A tyrosine, with its broad aromatic ring and hydroxyl tip, sits on a helix of our target, a group 1 truncated hemoglobin from Alphaproteobacteria. The binder is a nanobody of 112 residues.

Target sequence: MGFLALAIAIVVPASAEEKSLYERIGGYKGVAAAVDDLVDRLYVNKTLNQNTAINLVHEQNERAAFKLILATWVMENTGGPKIYFGRDMGNGHAHLSISNREFDIVLTECKTTFYQLGVGEKEIGELMAGLEAQREEVVTAKSN

Starting nanobody: EVQLVESGGGLVQAGGSLRLSCVASGITDELEFMAWYRQPPGNERDWVATIFGRFLLYADSVKGRFTVSRDNAKNTLYLQMNSLEPEDTATYYCWDAENEIWGQGTLVTVSS

The predicted pose of the binder on its target:
Amino acid sequence: MGFLALAIAIVVPASAEEKSLYERIGGYKGVAAAVDDLVDRLYVNKTLNQNTAINLVHEQNERAAFKLILATWVMENTGGPKIYFGRDMGNGHAHLSISNREFDIVLTECKTTFYQLGVGEKEIGELMAGLEAQREEVVTAKSN
Amino acid sequence: EVQLVESGGGLVQAGGSLRLSCVASGITDELEFMAWYRQPPGNERDWVATIFGRFLLYADSVKGRFTVSRDNAKNTLYLQMNSLEPEDTATYYCWDAENEIWGQGTLVTVSS
Repeated sequence: MGFLALAIAIVVPASAEEKSLYERIGGYKGVAAAVDDLVDRLYVNKTLNQNTAINLVHEQNERAAFKLILATWVMENTGGPKIYFGRDMGNGHAHLSISNREFDIVLTECKTTFYQLGVGEKEIGELMAGLEAQREEVVTAKSN
Repeated sequence: EVQLVESGGGLVQAGGSLRLSCVASGITDELEFMAWYRQPPGNERDWVATIFGRFLLYADSVKGRFTVSRDNAKNTLYLQMNSLEPEDTATYYCWDAENEIWGQGTLVTVSS
């Protein structure tokens, strides 16, 4: 207990000097702006809507609920407040049968949103790497 | 300087109701994203309810019994608590996302 806790404390100093990714992308306001723009574009994307399960979700007009869920997930996973109360990424997408192509479309739209909102290149790189890490849990399409 | 002040706590019998208020002062922008949390005696702070724009979200333990609302003219967030149970005993805090601040808390004690 004590030795392991001390080792953790020694490692922390370098991270304590750097602002969290959350702070660097503008905190709540930055996250909310990005999620608002991204979700609006995803909801009308014709290729994504060819997936019957995705299209059904989009037709039910729960867009703003998805914005909230996604915003809180982003806040928690970028070093912001621990407020996310949704399901993990895999369970939240399992019913959609998302393909690699659909995932790539989402990544492209995310990157576009970040550039348009003026997010710094370093922060975009970190955000995109975090999104890419979700691929294996999210992609469940059985086309193979 | 933005400040949040909760009020309306007190002692109530099980099955009773209370309305908590959270008055925001020093506001320069609209408060879009606010939440209620509670800290039961000897326990950690738990999420209770969130208001985000027109969306209202509730912890499973309070769904159907608690209602969060906002009066923009008074810069006040409310938590209407009905059908109170002893397990609802806690200090209740409001939180504002934009300014990332907490209120001081107001104590609710529910007696059986």

That tyrosine is the target's Tyr28, on a surface made of both helices and loops. Numbering runs sequentially along each chain, without an antibody scheme, and CDR1, CDR2 and CDR3 are the nanobody's variable loops. All structures and binding changes here are computed, not measured.

Each round makes one or more replacements in the binder and is compared with the best design so far. At first that is the starting nanobody, which cannot be placed on the target with confidence.

Does Leu57→Ile in CDR2 make binding stronger or weaker? Neither; the prediction is about equal. Isoleucine is as hydrophobic as leucine but branches closer to the backbone. With no dependable pose before or after, there are no contacts to compare, and the starting design stays.

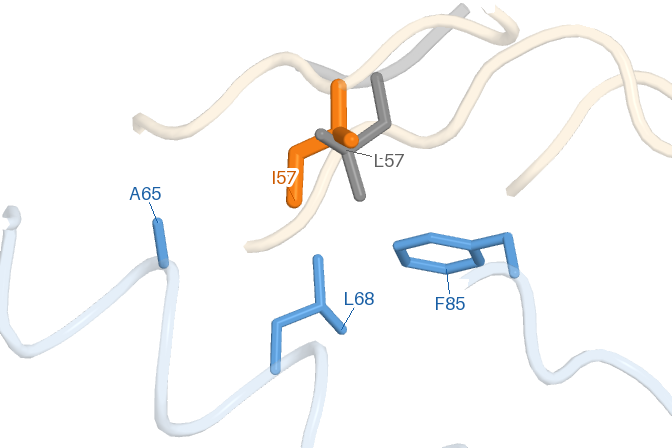
Leu57→Ile is shown with the target's Ala65, Leu68 and Phe85, with the old side chain gray, the new one orange and target residues blue, as in all close-ups. Each close-up shows one of several predicted models, with close polar atoms joined by dashes; the description keeps to bonds found in a majority of the models.

Is Arg54→Lys together with Leu57→Ile a neutral change? Yes, it is predicted to be about neutral. Both CDR2 replacements are conservative, one keeping a positive charge and the other a hydrocarbon side chain. The binder's position remains uncertain, and the pair is dropped.

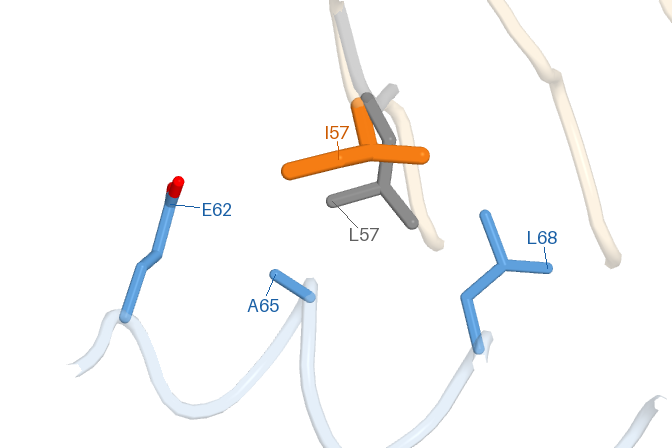
Leu57→Ile is shown with the target's Glu62, Ala65 and Leu68, the old binder laid onto the new pose.

Gain, loss or no change from Leu57→Phe? Essentially no change is predicted. The new CDR2 ring rests against the target's Ala65 and Leu68, where the leucine had no reliable placement. These nonpolar helix residues are reasonable partners for phenylalanine, but the contact brings no computed advantage, so leucine stays.

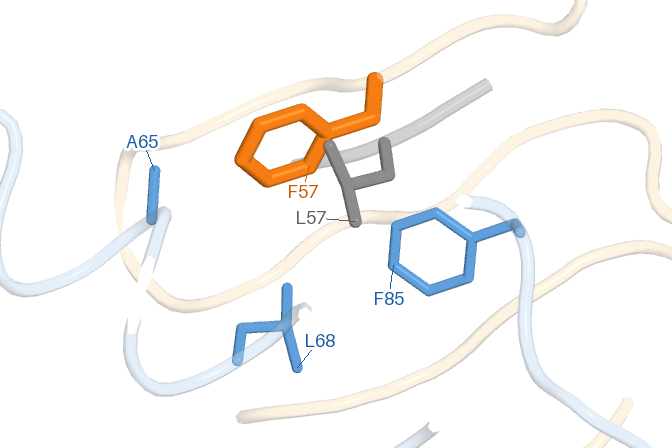
Leu57→Phe is shown with the target's Ala65, Leu68 and Phe85.

After Phe33→Gln in CDR1 and Phe52→Leu in CDR2, does the binder hold the target more or less avidly? Less avidly, the prediction suggests. One aromatic ring becomes a polar amide and the other a smaller aliphatic group. Lost hydrophobic surface may matter, but neither design has a trustworthy pose to test that idea. Both replacements are discarded.

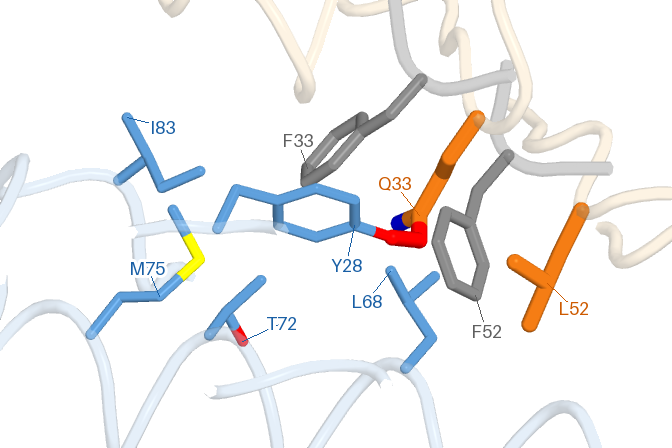
Phe33→Gln and Phe52→Leu are shown with the target's Tyr28, Leu68, Thr72, Met75 and Ile83.

What effect do Phe33→Met and Phe52→Gly have on affinity? There is no discernible effect on predicted affinity. Methionine keeps the CDR1 position hydrophobic, while glycine removes the CDR2 side chain altogether. The pose is still unresolved, and the starting design remains the best so far.

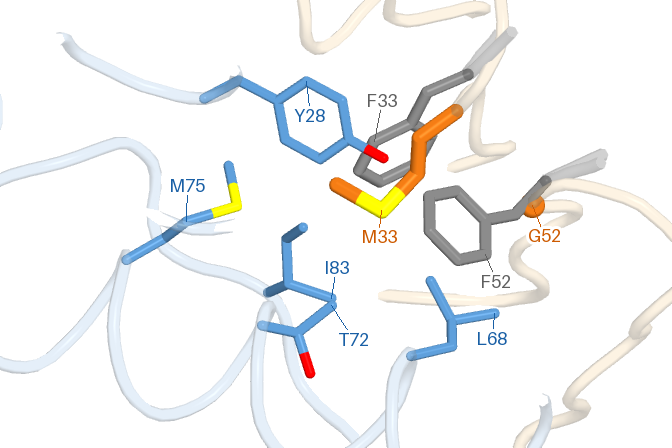
Phe33→Met and Phe52→Gly are shown with the target's Tyr28, Leu68, Thr72, Met75 and Ile83.

What is your verdict on Phe33→Tyr in CDR1 with Glu100→Tyr in CDR3: a help, a hindrance or neither? A hindrance, by prediction. The first adds a hydroxyl to a ring, and the second trades a negative charge for an aromatic group. No reliable contacts explain the decline or single out either replacement, and neither is kept.

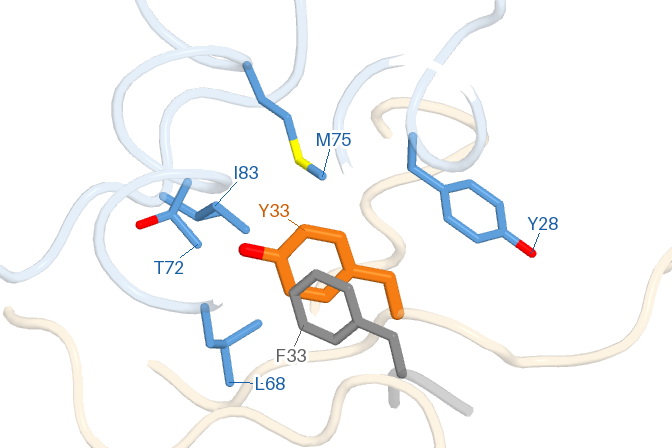
Phe33→Tyr is shown with the target's Tyr28, Leu68, Thr72, Met75 and Ile83.

Is binding stronger or weaker with Phe52→Tyr? Neither; it is computed to be about the same. This CDR2 position keeps its bulky ring and gains a group that can form hydrogen bonds. The binder still finds no settled position, so phenylalanine stays.

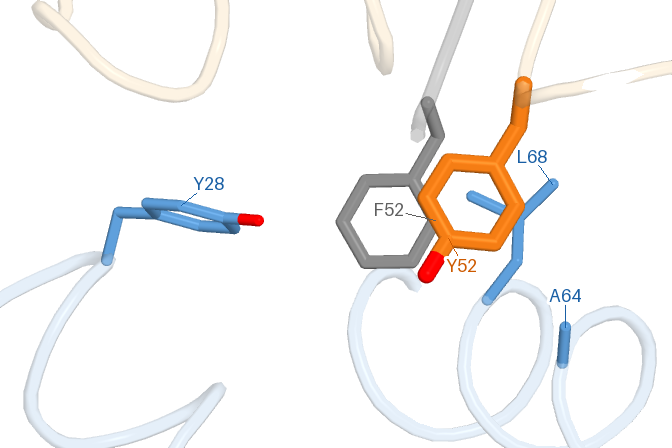
Phe52→Tyr is shown with the target's Tyr28, Ala64 and Leu68.

Is Phe55→Tyr in CDR2 with Glu100→Val in CDR3 a neutral change? No, it is predicted to be detrimental. The CDR2 ring becomes more polar, while CDR3 exchanges a flexible carboxylate for a short hydrophobic branch. Without a credible pose the cause is unclear, and the pair is set aside.

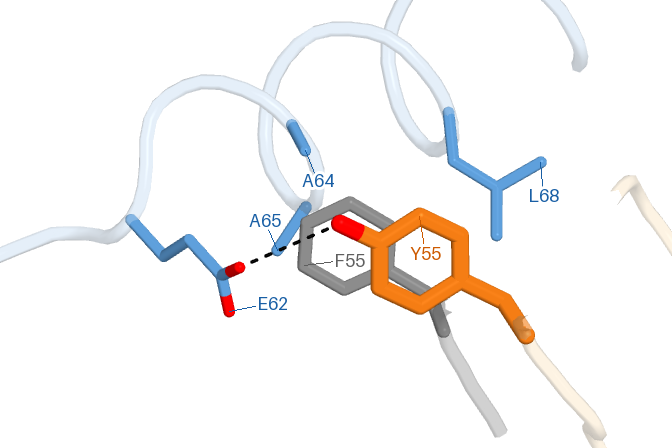
Phe55→Tyr is shown with the target's Glu62, Ala64, Ala65 and Leu68.

Gain, loss or no change from Phe55→Tyr with Glu100→Trp? No real change is predicted. Where the original residues had no dependable contacts, Tyr55 meets the target's Ala64, and Trp100 lies against its Tyr22, Gly80 and Pro81. Alongside Tyr55, tryptophan thus fares better than valine, perhaps because its broad ring can cover that surface. It only matches the starting design, however, and the pair is not carried forward.

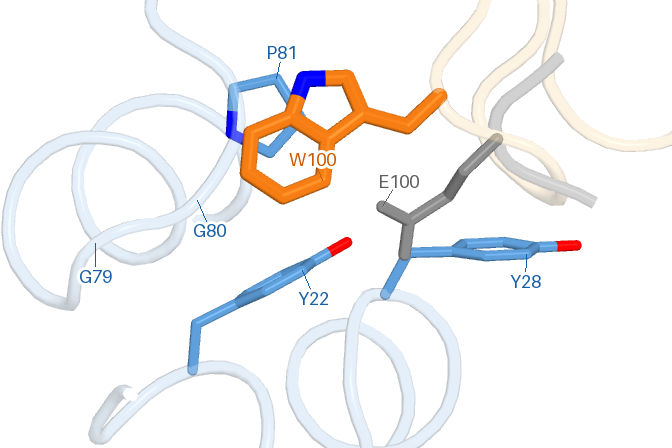
Glu100→Trp is shown with the target's Tyr22, Tyr28, Gly79, Gly80 and Pro81.

After Phe52→Ser and Arg54→Lys, both in CDR2, does the binder hold the target more or less avidly? Far more avidly, according to the prediction. The previously unplaced binder now has a defined pose, with Ser52 against the target's Leu68 and Lys54 forming a salt bridge to its Glu62.

A small residue at 52 may let the loop approach the helix while the positive charge reaches its acidic partner. Yet neither replacement is tested alone, and Gly52 and Lys54 each brought no gain in other combinations, so the credit belongs to the pair. This variant becomes the best design so far.

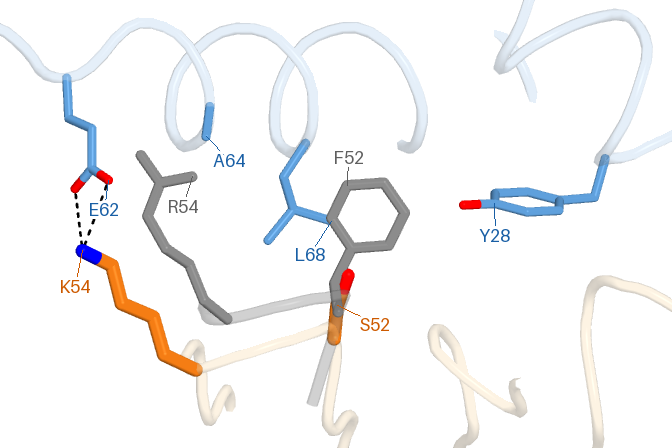
Phe52→Ser and Arg54→Lys are shown with the target's Tyr28, Glu62, Ala64 and Leu68.

How do Glu32→Lys in CDR1 and Asn99→Glu in CDR3 affect affinity? Predicted affinity increases. One reverses a charge and the other adds a negative charge, but neither position touches the target consistently, before or after. The contacts do not explain the gain, though an indirect effect on loop shape or electrostatics is possible. Both replacements are carried forward.

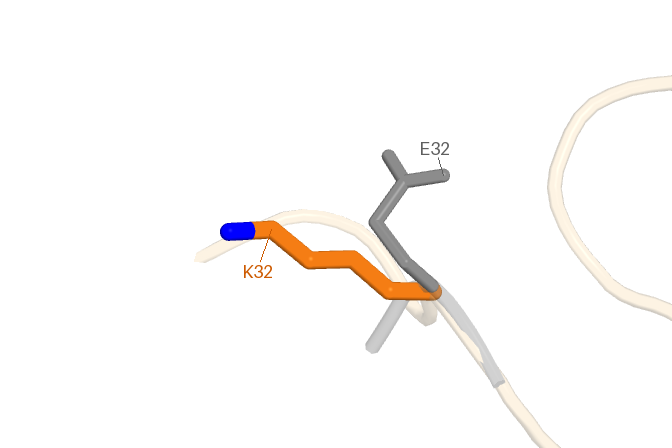
Glu32→Lys is shown, with no target residue close enough to be drawn.

In this background, is Leu57→Ile a help, a hindrance or neither? It is a predicted help. Leu57 in CDR2 touches the target's Leu68 and Phe85, whereas Ile57 keeps only Phe85. The binder's Phe33 also loses touch with the target's Thr72.

Isoleucine's shape may suit the aromatic Phe85 better, but the lost contacts offer no explanation for the improvement. The same replacement was neutral in the starting design, so its value depends on the rest of the binder. Ile57 joins the best design so far.

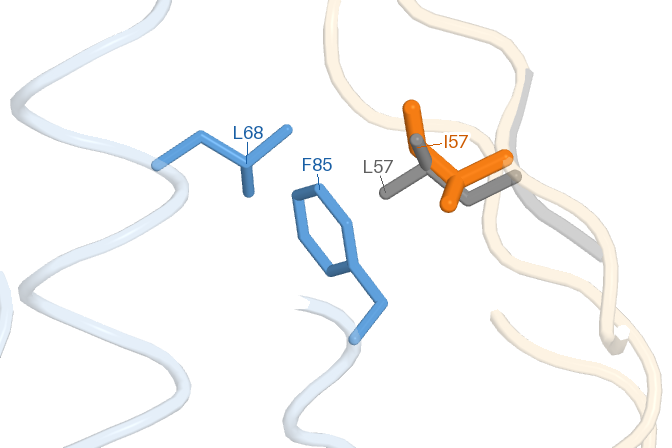
Leu57→Ile is shown with the target's Leu68 and Phe85.

Does Trp95→Tyr in CDR3 make binding stronger or weaker? Weaker, in the prediction. Tryptophan spans the target's helical Met75 and its loop residue Pro81, while tyrosine reaches only Pro81. The larger double ring probably covers this nonpolar patch more fully, and it stays.

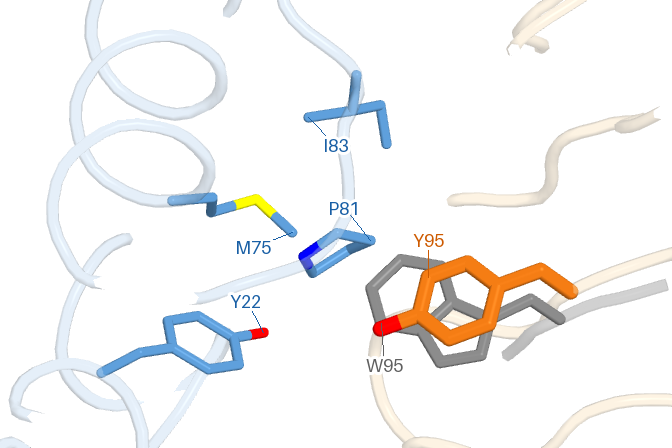
Trp95→Tyr is shown with the target's Tyr22, Met75, Pro81 and Ile83.

Is Ser52→Trp with Lys54→Arg in CDR2 a neutral change? No, it is predicted to be severely detrimental. Arg54 preserves the salt bridge to the target's Glu62, and Trp52 touches the target's Ala64 as well as the Leu68 that serine contacts.

Added contact need not mean a better fit. A bulky ring may crowd the helix, which would agree with the poor definition of the earlier designs bearing large residues at 52. Arginine's share cannot be separated out, however, and Ser52 and Lys54 both stay.

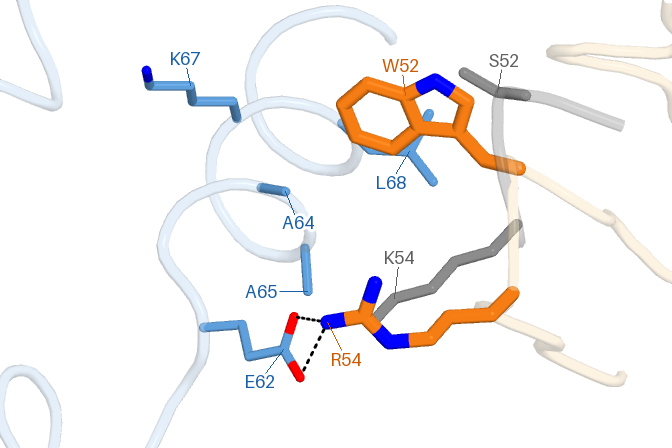
Ser52→Trp and Lys54→Arg are shown with the target's Glu62, Ala64, Ala65, Lys67 and Leu68.

Gain, loss or no change from Phe33→Leu in CDR1? A predicted loss. Phenylalanine nestles among the target's Tyr28, Leu68 and Ile83, while leucine keeps Tyr28 and Ile83 but no longer meets Leu68. Hydrophobicity alone seems insufficient here, and the ring's reach probably helps to bridge these residues. Phe33 is retained.

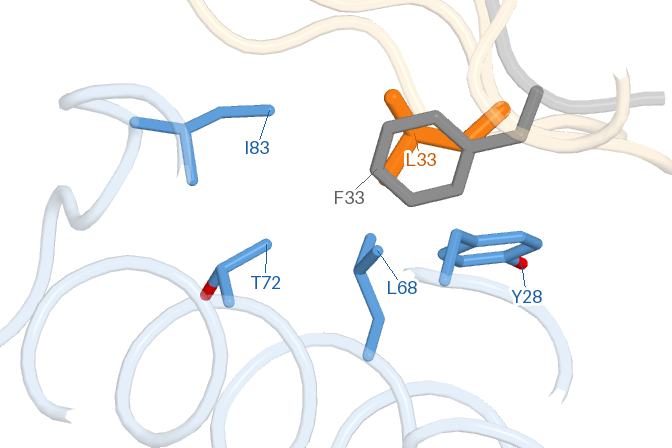
Phe33→Leu is shown with the target's Tyr28, Leu68, Thr72 and Ile83.

After Trp95→Asn and Glu98→Asp, both in CDR3, does the binder hold the target more or less avidly? Far less avidly, the prediction indicates. Beforehand, Trp95 covers the target's Met75 and Pro81, and Glu98 leans on its Tyr28. Afterwards the binder can no longer be placed reliably.

A small polar asparagine is a poor substitute for a broad ring, in keeping with the decline seen with tyrosine at 95. Aspartate keeps the charge at 98 but shortens its reach, and may also contribute. Neither replacement is kept.

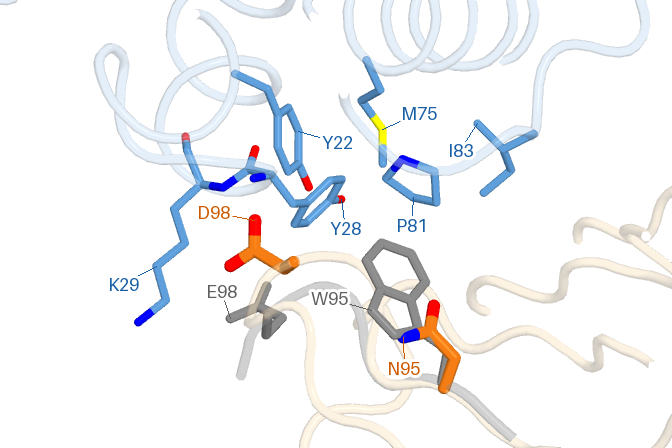
Glu98→Asp and Trp95→Asn are shown with the target's Tyr22, Tyr28, Lys29, Met75, Pro81 and Ile83, the variant laid onto the earlier design's pose.

The best design overall carries Glu32→Lys, Phe52→Ser, Arg54→Lys, Leu57→Ile and Asn99→Glu. It is predicted to bind far better than the starting nanobody, with moderate confidence in the modelled interface.

Final nanobody: EVQLVESGGGLVQAGGSLRLSCVASGITDELKFMAWYRQPPGNERDWVATISGKFLIYADSVKGRFTVSRDNAKNTLYLQMNSLEPEDTATYYCWDAEEEIWGQGTLVTVSS

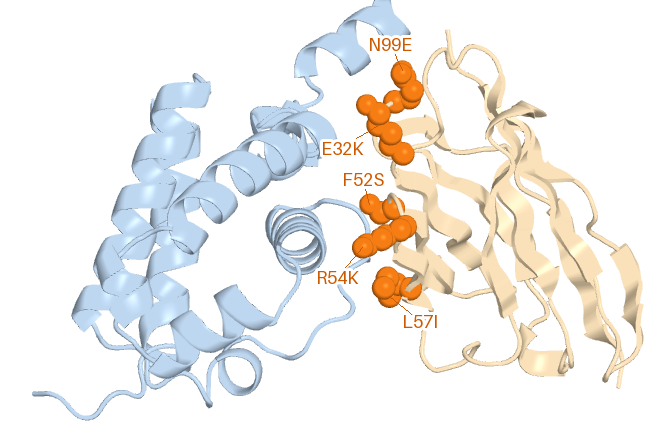
The whole final complex is shown with the target pale blue, the binder pale orange and the side chains that differ from the start as orange spheres.

For this target, the predictions favor broad hydrophobic coverage with polar contacts around it. The best-supported choices are the binder's Phe33, among the target's Tyr28, Leu68 and Ile83, and its Trp95, across the target's Met75 and Pro81. In CDR2, they favor a small serine at 52 beside the target's Leu68, paired with a positive lysine at 54 for its Glu62. Once that pair is present, the binder's Lys32 and Glu99 help together for reasons the contacts do not reveal, and Ile57 is then preferred to leucine against the target's Phe85.

Other modelled contacts are not tested individually. The binder's Phe55 covers the target's Ala64, Ala65 and Leu68. In the framework, Trp47 meets the target's Ile83 and Phe85, and Tyr37 hydrogen-bonds to the backbone of its Lys82. In CDR3, Ala97 and Glu98 rest on the target's Tyr28, while Glu100 hydrogen-bonds to the target's Tyr22 and the backbone of its Tyr28.

The predictions argue against shrinking the rings at binder positions 33 and 95, against combining short polar residues at 95 and 98, and against pairing a bulky residue at 52 with arginine at 54.